# Fitting a nanobody to an aromatic site on a TipAS domain

The target, a TipAS antibiotic-recognition domain-containing protein from an Actinomycetota bacterium, poses a problem of shape and polarity. Its site mixes aromatic and aliphatic side chains with hydroxyl and acidic groups, so a binder must cover the nonpolar surface without leaving buried polar groups unpaired.

Target sequence: MQSNYHSSQYQNNYTKEQNQQFTEQFSLITARFQELMLQGLPPTSEEAQAAVKAQYEFTTQFWQPNKEAFKSLAMTYILPTEYSKFYQKLGDGLGQYVYEAICYWSDNNLN

Starting nanobody (VHH) sequence: EVQLVESGGGLVQPGGSLRLSCAASGVDFSSHDFGWFRQAPGKGREFVATHRTVDGIGRTNYADSVKGRFTISRDNAGNSVYLQMNSLRAEDTAVYYCLFFRIGPVPWGPPYMYWGQGTQVTVSS

Structure prediction before any mutation:
């Protein structure tokens, strides 16, 4: 398996107000995933896949993930990191749900 | 260039032990985190263990299926990460991958991740 990383593509020259807006936008996407998971909709459902598309489009404001890069980002939601702790506080299994949703969407929509 | 090279895999009987090594080059270990994943035939890659350095203190995490049997450790002077695997079972048979990573300040930013090429562990009578 070849190594991949994309950290050199991200640029963070945003104001405090812009970063607050980005955090709010991301939180709305995360809340949608939580809602879908609580409804019992699988991560491969049309509804969850639409939420992944929204996250992808949000992400492209900052950097352009390819298939492996977007899956790598999603993996940080299930590794024992600050990100997975955030998802765990919102709901048991939410990080795993988002990870699976992103992987499925990436396999079907990215190169 | 960052390169990760795993070694120490092989064939072992159930109940036996193996020690996997992951040697890294082109990177400063002190600023990064490490992990081990494994992939059995026909399955997805699954988490095994991580070693993270938080404020100069190492923290380890393990998958429930390996807790008490596997130990991750690192040697910063030797640029290496290890996985000591004891009490091996047939279900531990897999290719084991070393992971070098660092996450960014926001959950929508690009992660820094490198994967090794893998080393085969086979647990069989």
């Amino acid at each position: 398996m070849q190594s991949n990383y994309h950290s050199s593509q991200y640029q963070n020259n945003y104001t405090k107000e812009q970063n607050q807006q980005f955090t709010e936008q991301f939180s709305l996407i995360t809340a949608r995933f939580q809602e879908l998971m609580l409804q019992g909709l699988p991560p491969t459902s049309e509804e969850a896949q639409a939420a992944v598309k929204a996250q992808y489009e949000f992400t492209t404001q900052f950097w352009q993930p390819n298939k492996e890069a977007f899956k790598s980002l999603a993996m940080t939601y299930i590794l024992p990191t600050e990100y997975s702790k955030f998802y765990q506080k919102l709901g048991d299994g939410l990080g795993q749900y988002v990870y699976e949703a992103i992987c499925y969407w990436s396999d079907n929509n990215l190169n | 260039e960052v390169q990760l090279v795993e070694s120490g895999g092989g064939l072992v009987q159930p109940g036996g032990s193996l020690r996997l090594s992951c040697a890294a080059s082109g990177v400063d270990f002190s600023s990064h985190d490490f992990g081990w994943f494994r992939q059995a035939p026909g399955k997805g890659r699954e988490f095994v263990a991580t070693h993270r350095t938080v404020d100069g203190i190492g923290r380890t995490n393990y998958a429930d299926s390996v807790k008490g049997r596997f130990t991750i450790s690192r040697d910063n002077a030797g640029n290496s990460v290890y996985l000591q695997m004891n009490s091996l079972r047939a279900e531990d048979t897999a290719v084991y991958y070393c992971l070098f990573f660092r996450i960014g300040p926001v959950p929508w930013g690009p992660p820094y991740m490198y994967w090794g090429q893998g080393t085969q562990v086979t647990v069989s009578s």

All structures and binding outcomes here are computed predictions, not measurements. Numbering is sequential along each chain and follows no antibody scheme.

In the starting model, the binder's third complementarity-determining region (CDR3) lies against the target's aromatic residues, while CDR2 and framework residues meet the stretch around target Pro80. Each round makes substitutions in the incumbent, the best binder so far.

## Round 1

The substitutions are Leu99 to Trp, Ile103 to Thr, Gly104 to Ser and Tyr114 to Leu. Leu99 touches target Leu79, Ile103 covers target Thr76, Thr81 and Tyr83, the Gly104 backbone hydrogen-bonds to that tyrosine, and Tyr114 meets target Ser3.

Predicted binding is greatly impaired. Thr103 adds a hydrogen bond to target Glu82, but binder Phe37 and Trp115 lose target Leu79 and Met75, respectively. The new polar contact may not repay the disturbed packing.

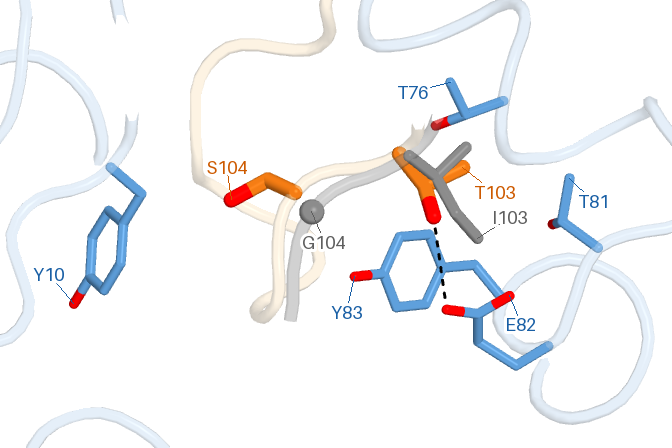
Ile103 to Thr and Gly104 to Ser near target Glu82 and Tyr83, with old side chains gray, new ones orange and target residues blue. Only one of the repeated predictions is pictured each time, with dashes for its possible hydrogen bonds; only those that persist from model to model count as bonds in the text.

## Round 2

This round combines Thr50 to Leu, Leu99 to Tyr, Trp108 to Thr and Tyr112 to Leu. Thr50 and Leu99 meet target Pro80 and Leu79, and Tyr112 is peripheral. Trp108 sits among target Phe22, Thr23, Phe26, Phe58 and Phe62, with a backbone hydrogen bond to target Trp63.

Per the model, the set probably impairs recognition severely. No reliable complex emerges, plausibly because threonine cannot fill the space of an indole ring.

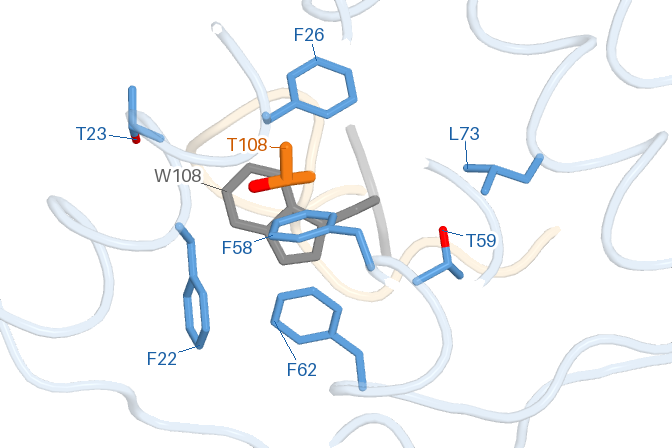
Trp108 to Thr among target Phe22, Phe26, Phe58 and Phe62.

## Round 3

Arg52 to Lys accompanies Pro107 to Lys, Trp108 to Tyr and Gly109 to Asn. Arg52 forms a salt bridge with target Glu82, and Pro107 rests on target Phe26 and Tyr83. Trp108 occupies the phenylalanine cluster, while Gly109 makes only glancing contact.

With these substitutions, the design is predicted to rank far below the incumbent. Its placement is uncertain, but a charge beside aromatic rings and a smaller ring at 108 could both be costly.

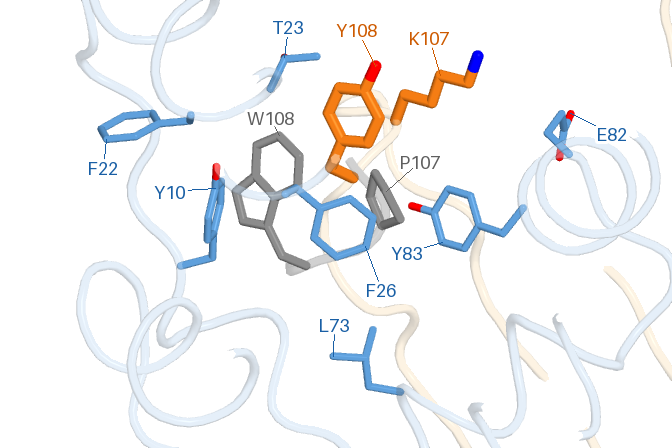
Trp108 to Tyr and Pro107 to Lys, overlaid on the earlier pose, near target Phe22, Phe26 and Tyr83.

## Round 4

The substitutions are Ile103 to Pro, Pro105 to Ile, Pro110 to Leu and Tyr112 to Trp. Ile103 covers target Thr76, Thr81 and Tyr83, and Pro110 meets target His6, Ser7, Tyr10 and Trp63. The other two only graze the target.

The net prediction is poorer binding. Pro103 loses target Thr76, and although Leu110 reaches target Ala69, binder Pro111 leaves target Trp63. Relocating prolines may distort the loop.

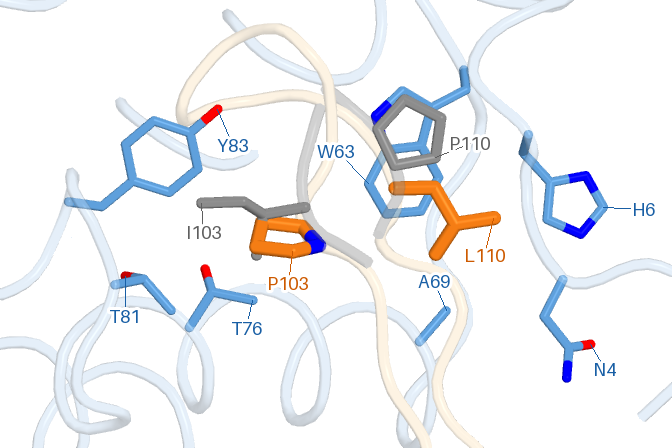
Pro110 to Leu and Ile103 to Pro near target Trp63, Ala69, Thr76 and Tyr83.

## Round 5

Ile103 to Trp enlarges the side chain against target Thr76, Thr81 and Tyr83, while Trp108 to Leu shrinks the one in the phenylalanine cluster.

This pair is expected to hurt binding badly. The model finds no dependable arrangement, suggesting that hydrophobic side chains must also be the right size for their positions.

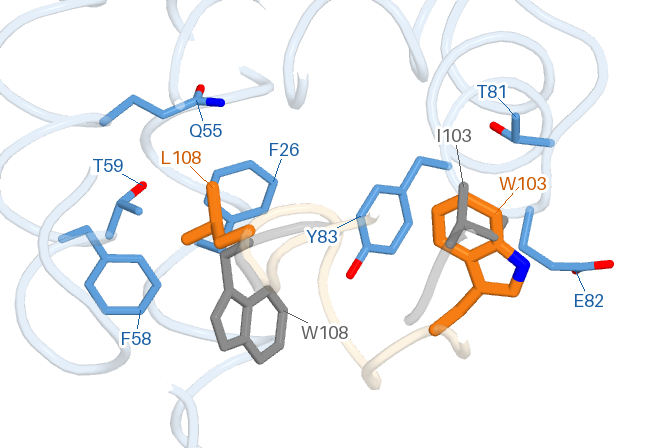
Trp108 to Leu and Ile103 to Trp near target Phe26, Phe58 and Tyr83.

## Round 6

This round makes Phe101 to Ile, Gly104 to Tyr, Val106 to Ile and Pro110 to Thr. Phe101 touches target Leu79, the backbones of Gly104 and Val106 hydrogen-bond to target Tyr83, and Pro110 lies against target Tyr10 and Trp63.

For the complex, the change is computed to be strongly affinity-reducing. The binder cannot be placed reliably, so contacts offer no explanation.

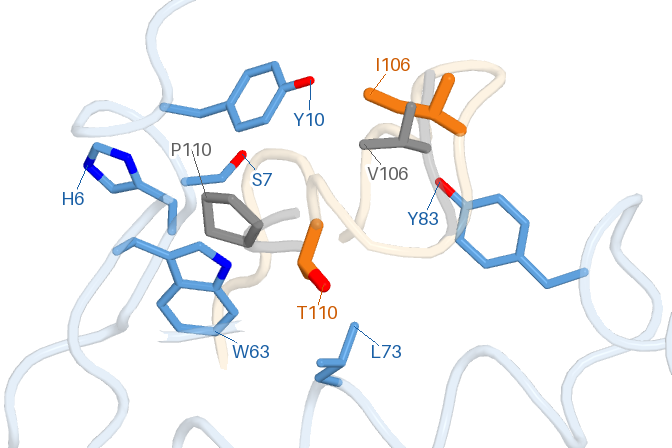
Pro110 to Thr and Val106 to Ile near target Tyr10, Trp63 and Tyr83.

## Round 7

Leu99 to Phe alters a contact with target Leu79, and Val106 to Lys alters a residue whose backbone bonds to target Tyr83.

Predicted binding is improved, and the variant becomes the incumbent. Both contacts persist. In the framework, Arg45 gains a salt bridge to target Glu68 and Phe47 replaces Phe37 against target Leu79, while Trp115 leaves target Met75. This reseating may explain the gain, which neither substitution can claim alone.

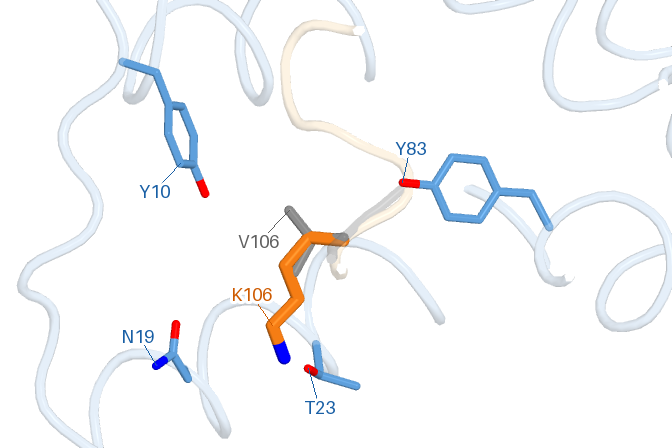
Val106 to Lys near target Tyr10, Asn19, Thr23 and Tyr83.

## Round 8

The substitutions are Pro105 to Arg and Pro110 to Arg. Pro105 brushes target Tyr83, and Pro110 now contacts target Tyr5, Tyr10 and Trp63.

Per the model, the pair probably leaves recognition intact, and the incumbent stays. The binder shifts, with Arg110 retaining only target Trp63. Renewed packing on target Met75 and Leu79 may offset the loss of the salt bridge to target Glu68.

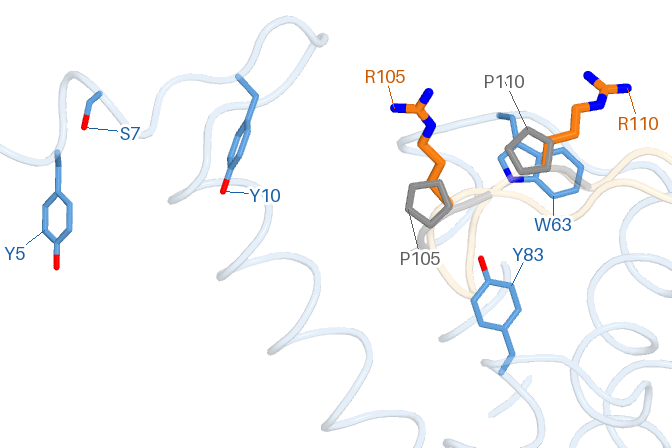
Pro110 to Arg and Pro105 to Arg near target Tyr10, Trp63 and Tyr83.

## Round 9

Phe101 to Ile, Pro110 to Asp and Tyr114 to Asn come together. Phe101 meets target Leu79, Pro110 meets target Tyr5, Tyr10 and Trp63, and Tyr114 meets target Gln2 and Ser3.

With these substitutions, the modelled binder likely ranks below the incumbent. Ile101 and Asn114 scarcely reach the target, and Asp110 keeps only target Trp63. Thinner packing is a plausible cause.

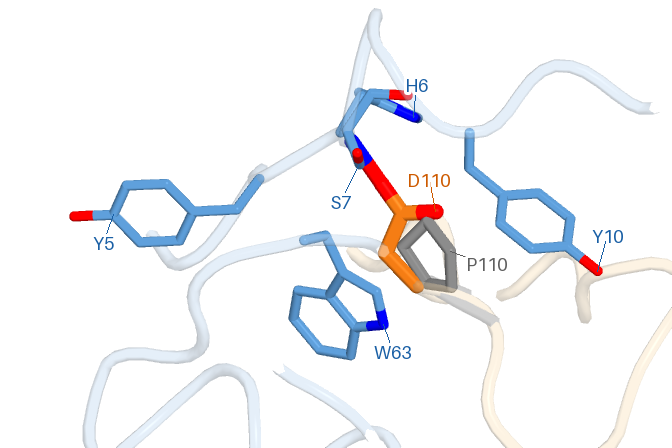
Pro110 to Asp near target Tyr5, Tyr10 and Trp63.

## Round 10

This round makes Phe99 to Leu, Gly104 to Trp and Gly109 to Ile. Phe99 touches target Leu79, Gly104 bonds to target Tyr83, and Gly109 skims target Tyr10, Trp63 and Leu73.

The computed result is much poorer binding. Ile109 gains packing against target Tyr10, but binder Pro111 loses target Trp63 and the Arg45 salt bridge breaks. Bulk in place of the glycines may displace neighbouring residues.

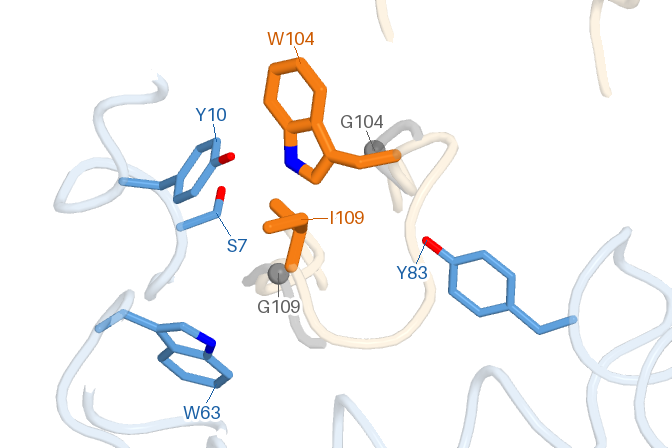
Gly109 to Ile and Gly104 to Trp near target Tyr10, Trp63 and Tyr83.

## Round 11

The substitutions are Phe99 to Trp, Pro107 to Tyr, Gly109 to Trp and Pro111 to Trp. Phe99 meets target Leu79, Pro107 meets target Phe26 and Tyr83, and Gly109 makes little contact. Pro111 nestles among target Tyr5, Trp63, Ser72, Leu73 and Thr76.

This set is predicted to hurt binding severely. No credible pose results, perhaps because the closely fitted loop has no room for such large rings.

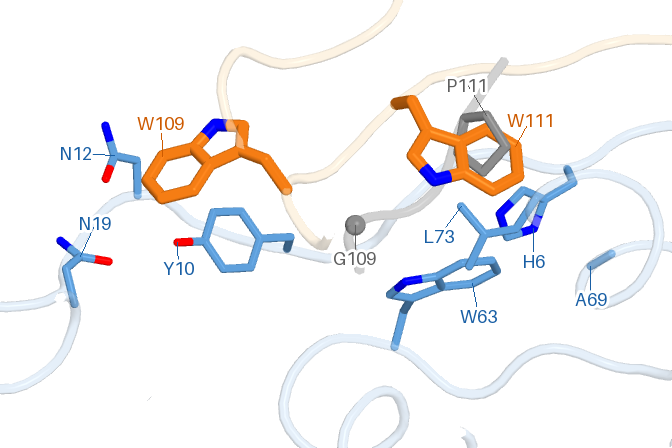
Pro111 to Trp and Gly109 to Trp near target Tyr10, Trp63 and Leu73.

## Round 12

Pro105 to Arg is paired with Lys106 to Val. Pro105 lightly touches target Tyr83, to which the Lys106 backbone hydrogen-bonds.

In the modelled complex, the change is about affinity-neutral and is not retained. Val106 keeps the bond and adds contact with target Tyr10, while Arg105 stays peripheral. A main-chain bond can survive side-chain exchange, which may explain the tolerance.

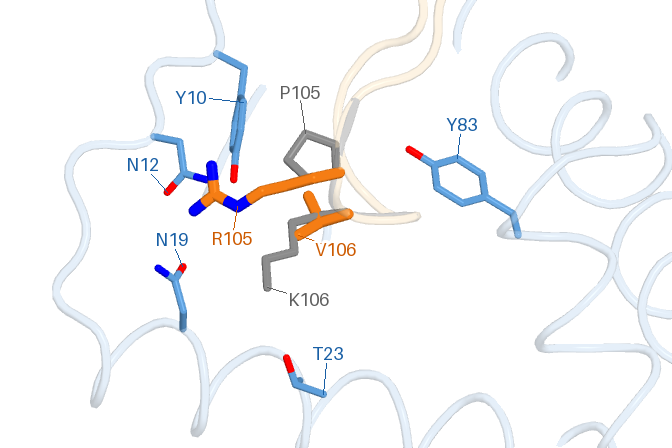
Lys106 to Val and Pro105 to Arg near target Tyr10, Asn19 and Tyr83.

## Round 13

Lys106 to Met accompanies Pro111 to Ser. Lys106 bonds through its backbone to target Tyr83, and Pro111 fits against target Tyr5, Trp63, Ser72, Leu73 and Thr76.

Predicted binding is impaired. Met106 preserves the bond, whereas Ser111 makes only faint contact. Loss of the proline ring is the likelier cause, although it is not tested alone.

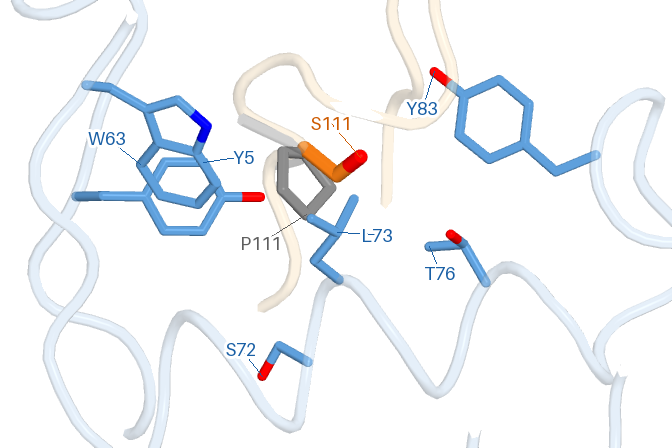
Pro111 to Ser near target Trp63, Ser72 and Leu73.

## Round 14

This round makes Thr50 to Ile, Pro107 to Trp and Tyr112 to Ser. Thr50 touches target Pro80, and Tyr112 grazes target Tyr5. Pro107 rests on target Phe26 and Tyr83, its backbone bonded to target Tyr77.

Per the model, the set probably impairs recognition. The pose moves, and Trp107 reaches target Phe86 but gives up target Tyr83 and the Tyr77 bond. New contacts from Ile50 and Ser112 apparently fail to compensate.

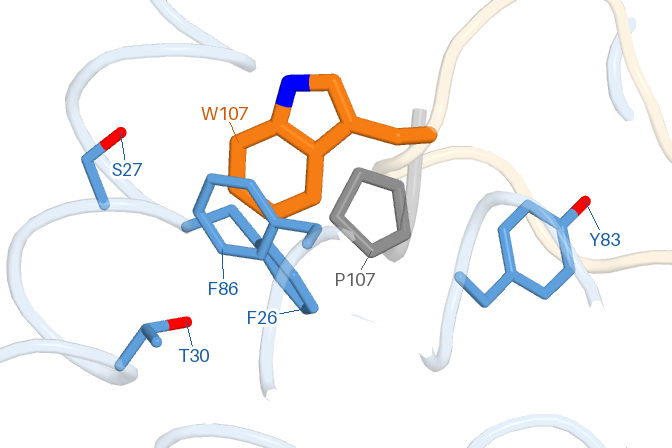
Pro107 to Trp near target Phe26, Tyr83 and Phe86, with the old binder overlaid on the new pose.

## Round 15

The substitutions are Phe99 to Leu, Gly104 to Trp and Pro110 to Arg. Phe99 contacts target Leu79, Gly104 bonds to target Tyr83, and Pro110 contacts target Tyr5, Tyr10 and Trp63.

With these, the design likely ranks below the incumbent in predicted binding. Trp104 meets target Tyr5, His6 and Ser7 in an altered pose. As in round 10, the Arg45 salt bridge and the contact of Pro111 with target Trp63 disappear, suggesting a cost of the shared substitutions.

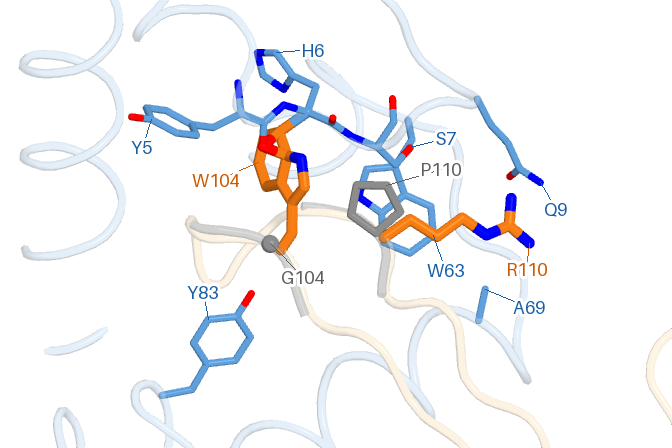
Pro110 to Arg and Gly104 to Trp near target Tyr5, His6, Trp63 and Tyr83.

## Round 16

Arg52 to Lys joins Phe99 to Tyr and Pro111 to Gly. Arg52 touches target Thr81 and pairs with target Glu82, Phe99 meets target Leu79, and Pro111 fills the patch around target Trp63 and Leu73.

The overall prediction is much poorer binding. Tyr99 holds its contact, but Lys52 loses the salt bridge and Gly111 retains little packing. Lysine may lack the reach and geometry of arginine, and glycine has no ring to bury.

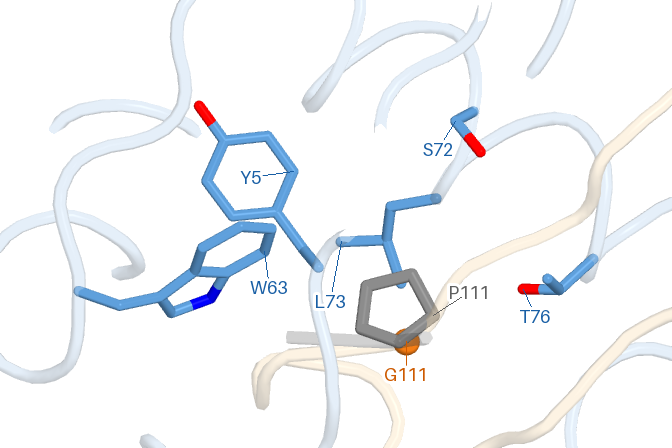
Pro111 to Gly near target Tyr5, Trp63 and Leu73.

## Round 17

This round makes Pro110 to Arg, Tyr112 to Glu and Met113 to Phe. Pro110 contacts target Tyr5, Tyr10 and Trp63, Tyr112 brushes target Tyr5, and Met113 lies against target Ser72 alone.

This set is expected to help binding, and the variant becomes the incumbent. Phe113 spans target Ser72, Met75, Thr76 and Leu79, while Arg110 keeps target Trp63 and Glu112 remains marginal. A flat ring covering this largely nonpolar patch is a plausible source of the gain, though its effect is not isolated.

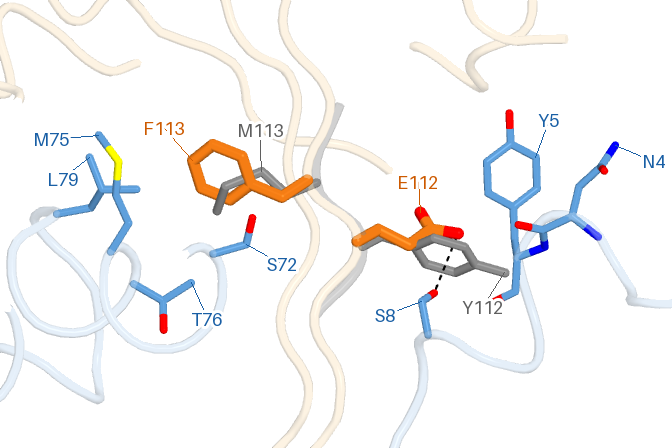
Met113 to Phe and Tyr112 to Glu near target Tyr5, Ser72, Met75, Thr76 and Leu79.

## Round 18

The substitutions are Gly26 to Asn, Arg102 to Asp and Phe113 to Trp. Gly26, in CDR1, has no persistent target contact, Arg102 now leans on target Tyr5, and Phe113 covers the patch around target Met75.

For the complex, the change is predicted to be strongly affinity-reducing. Trp113 touches the same residues as phenylalanine, and Asp102 loses target Tyr5. These contacts do not explain so large a drop, although charge reversal or ring size could contribute.

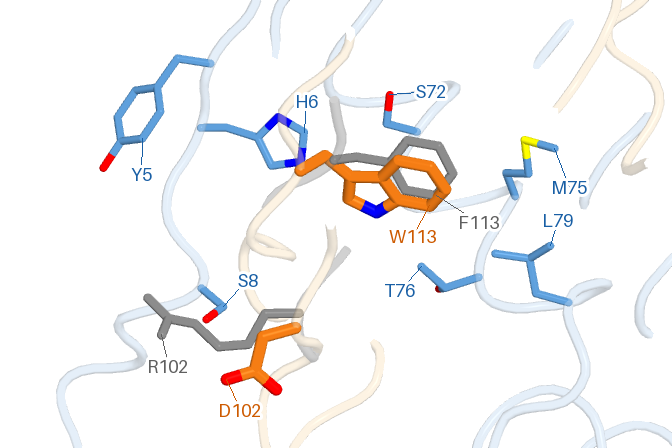
Phe113 to Trp and Arg102 to Asp near target Tyr5, Met75 and Leu79.

## Round 19

Phe34 to Lys accompanies Phe99 to Leu, Pro105 to Arg and Lys106 to Val. Phe34, in CDR1, makes no lasting target contact. Phe99 meets target Leu79, Pro105 now touches target Tyr10, and Lys106 bonds to target Tyr83.

Predicted binding is improved, and the variant becomes the incumbent. In a shifted pose, Arg105 forms backbone hydrogen bonds to target Gln9 and Tyr83, and Val106 meets target Tyr10. Binder Phe37 and Phe101 regain target Leu79 as Leu99 recedes, and the Arg45 salt bridge is lost. The same substitutions at 105 and 106 are neutral in round 12, so the gain probably depends on the surrounding changes, possibly including Lys34, which itself has no stable target contact.

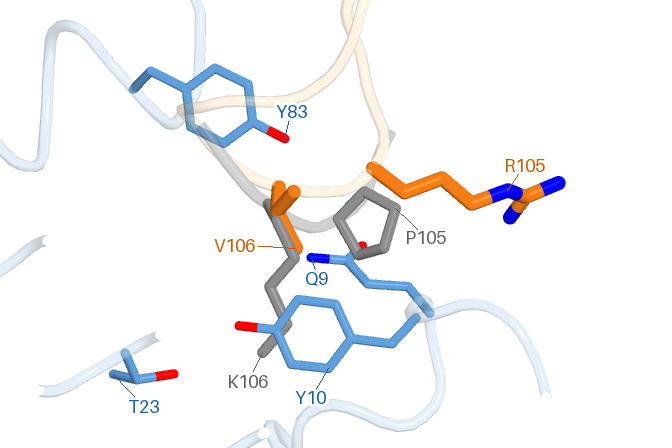
Pro105 to Arg and Lys106 to Val near target Gln9, Tyr10 and Tyr83.

## The resulting design

The round 19 variant is the best overall, with predicted binding far better than the start and a confidently modelled interface. It carries Phe34 to Lys, Pro105 to Arg, Pro110 to Arg, Tyr112 to Glu and Met113 to Phe. Both round 7 substitutions have reverted.

Final sequence: EVQLVESGGGLVQPGGSLRLSCAASGVDFSSHDKGWFRQAPGKGREFVATHRTVDGIGRTNYADSVKGRFTISRDNAGNSVYLQMNSLRAEDTAVYYCLFFRIGRVPWGRPEFYWGQGTQVTVSS

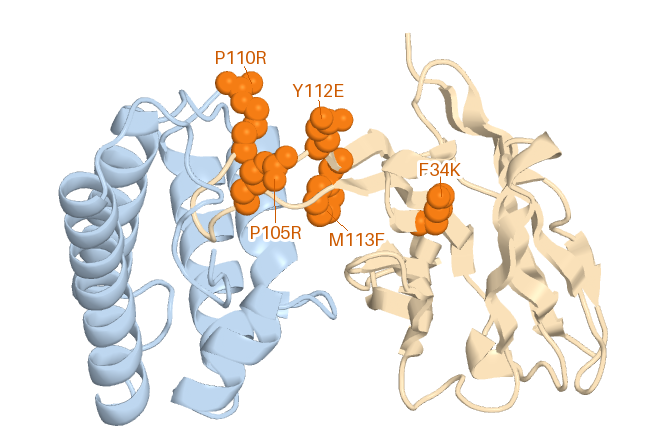
The final complex, with the target pale blue, the binder pale orange and side chains that differ from the start as orange spheres.

## What the target wants from a binder

The predictions favor a CDR3 that places Trp108 in the target's phenylalanine cluster, with compact prolines at 107 and 111. They also favor Ile103 against target Thr76, Thr81 and Tyr83, glycines at 104 and 109, and backbone hydrogen bonds to target Trp63, Tyr77 and Tyr83. Every variant replacing one of these binder residues fares worse, though always with other substitutions present.

Beside this core, the predictions favor Phe113, Phe101 and framework aromatics over target Met75, Leu79 and Pro80, with Arg52 paired to target Glu82. Binder positions 105, 106, 110 and 112 can accept charge in some combinations. The changes to avoid are shrinking Trp108, adding bulk at the loop glycines, replacing the two packed prolines and giving up the Arg52 salt bridge.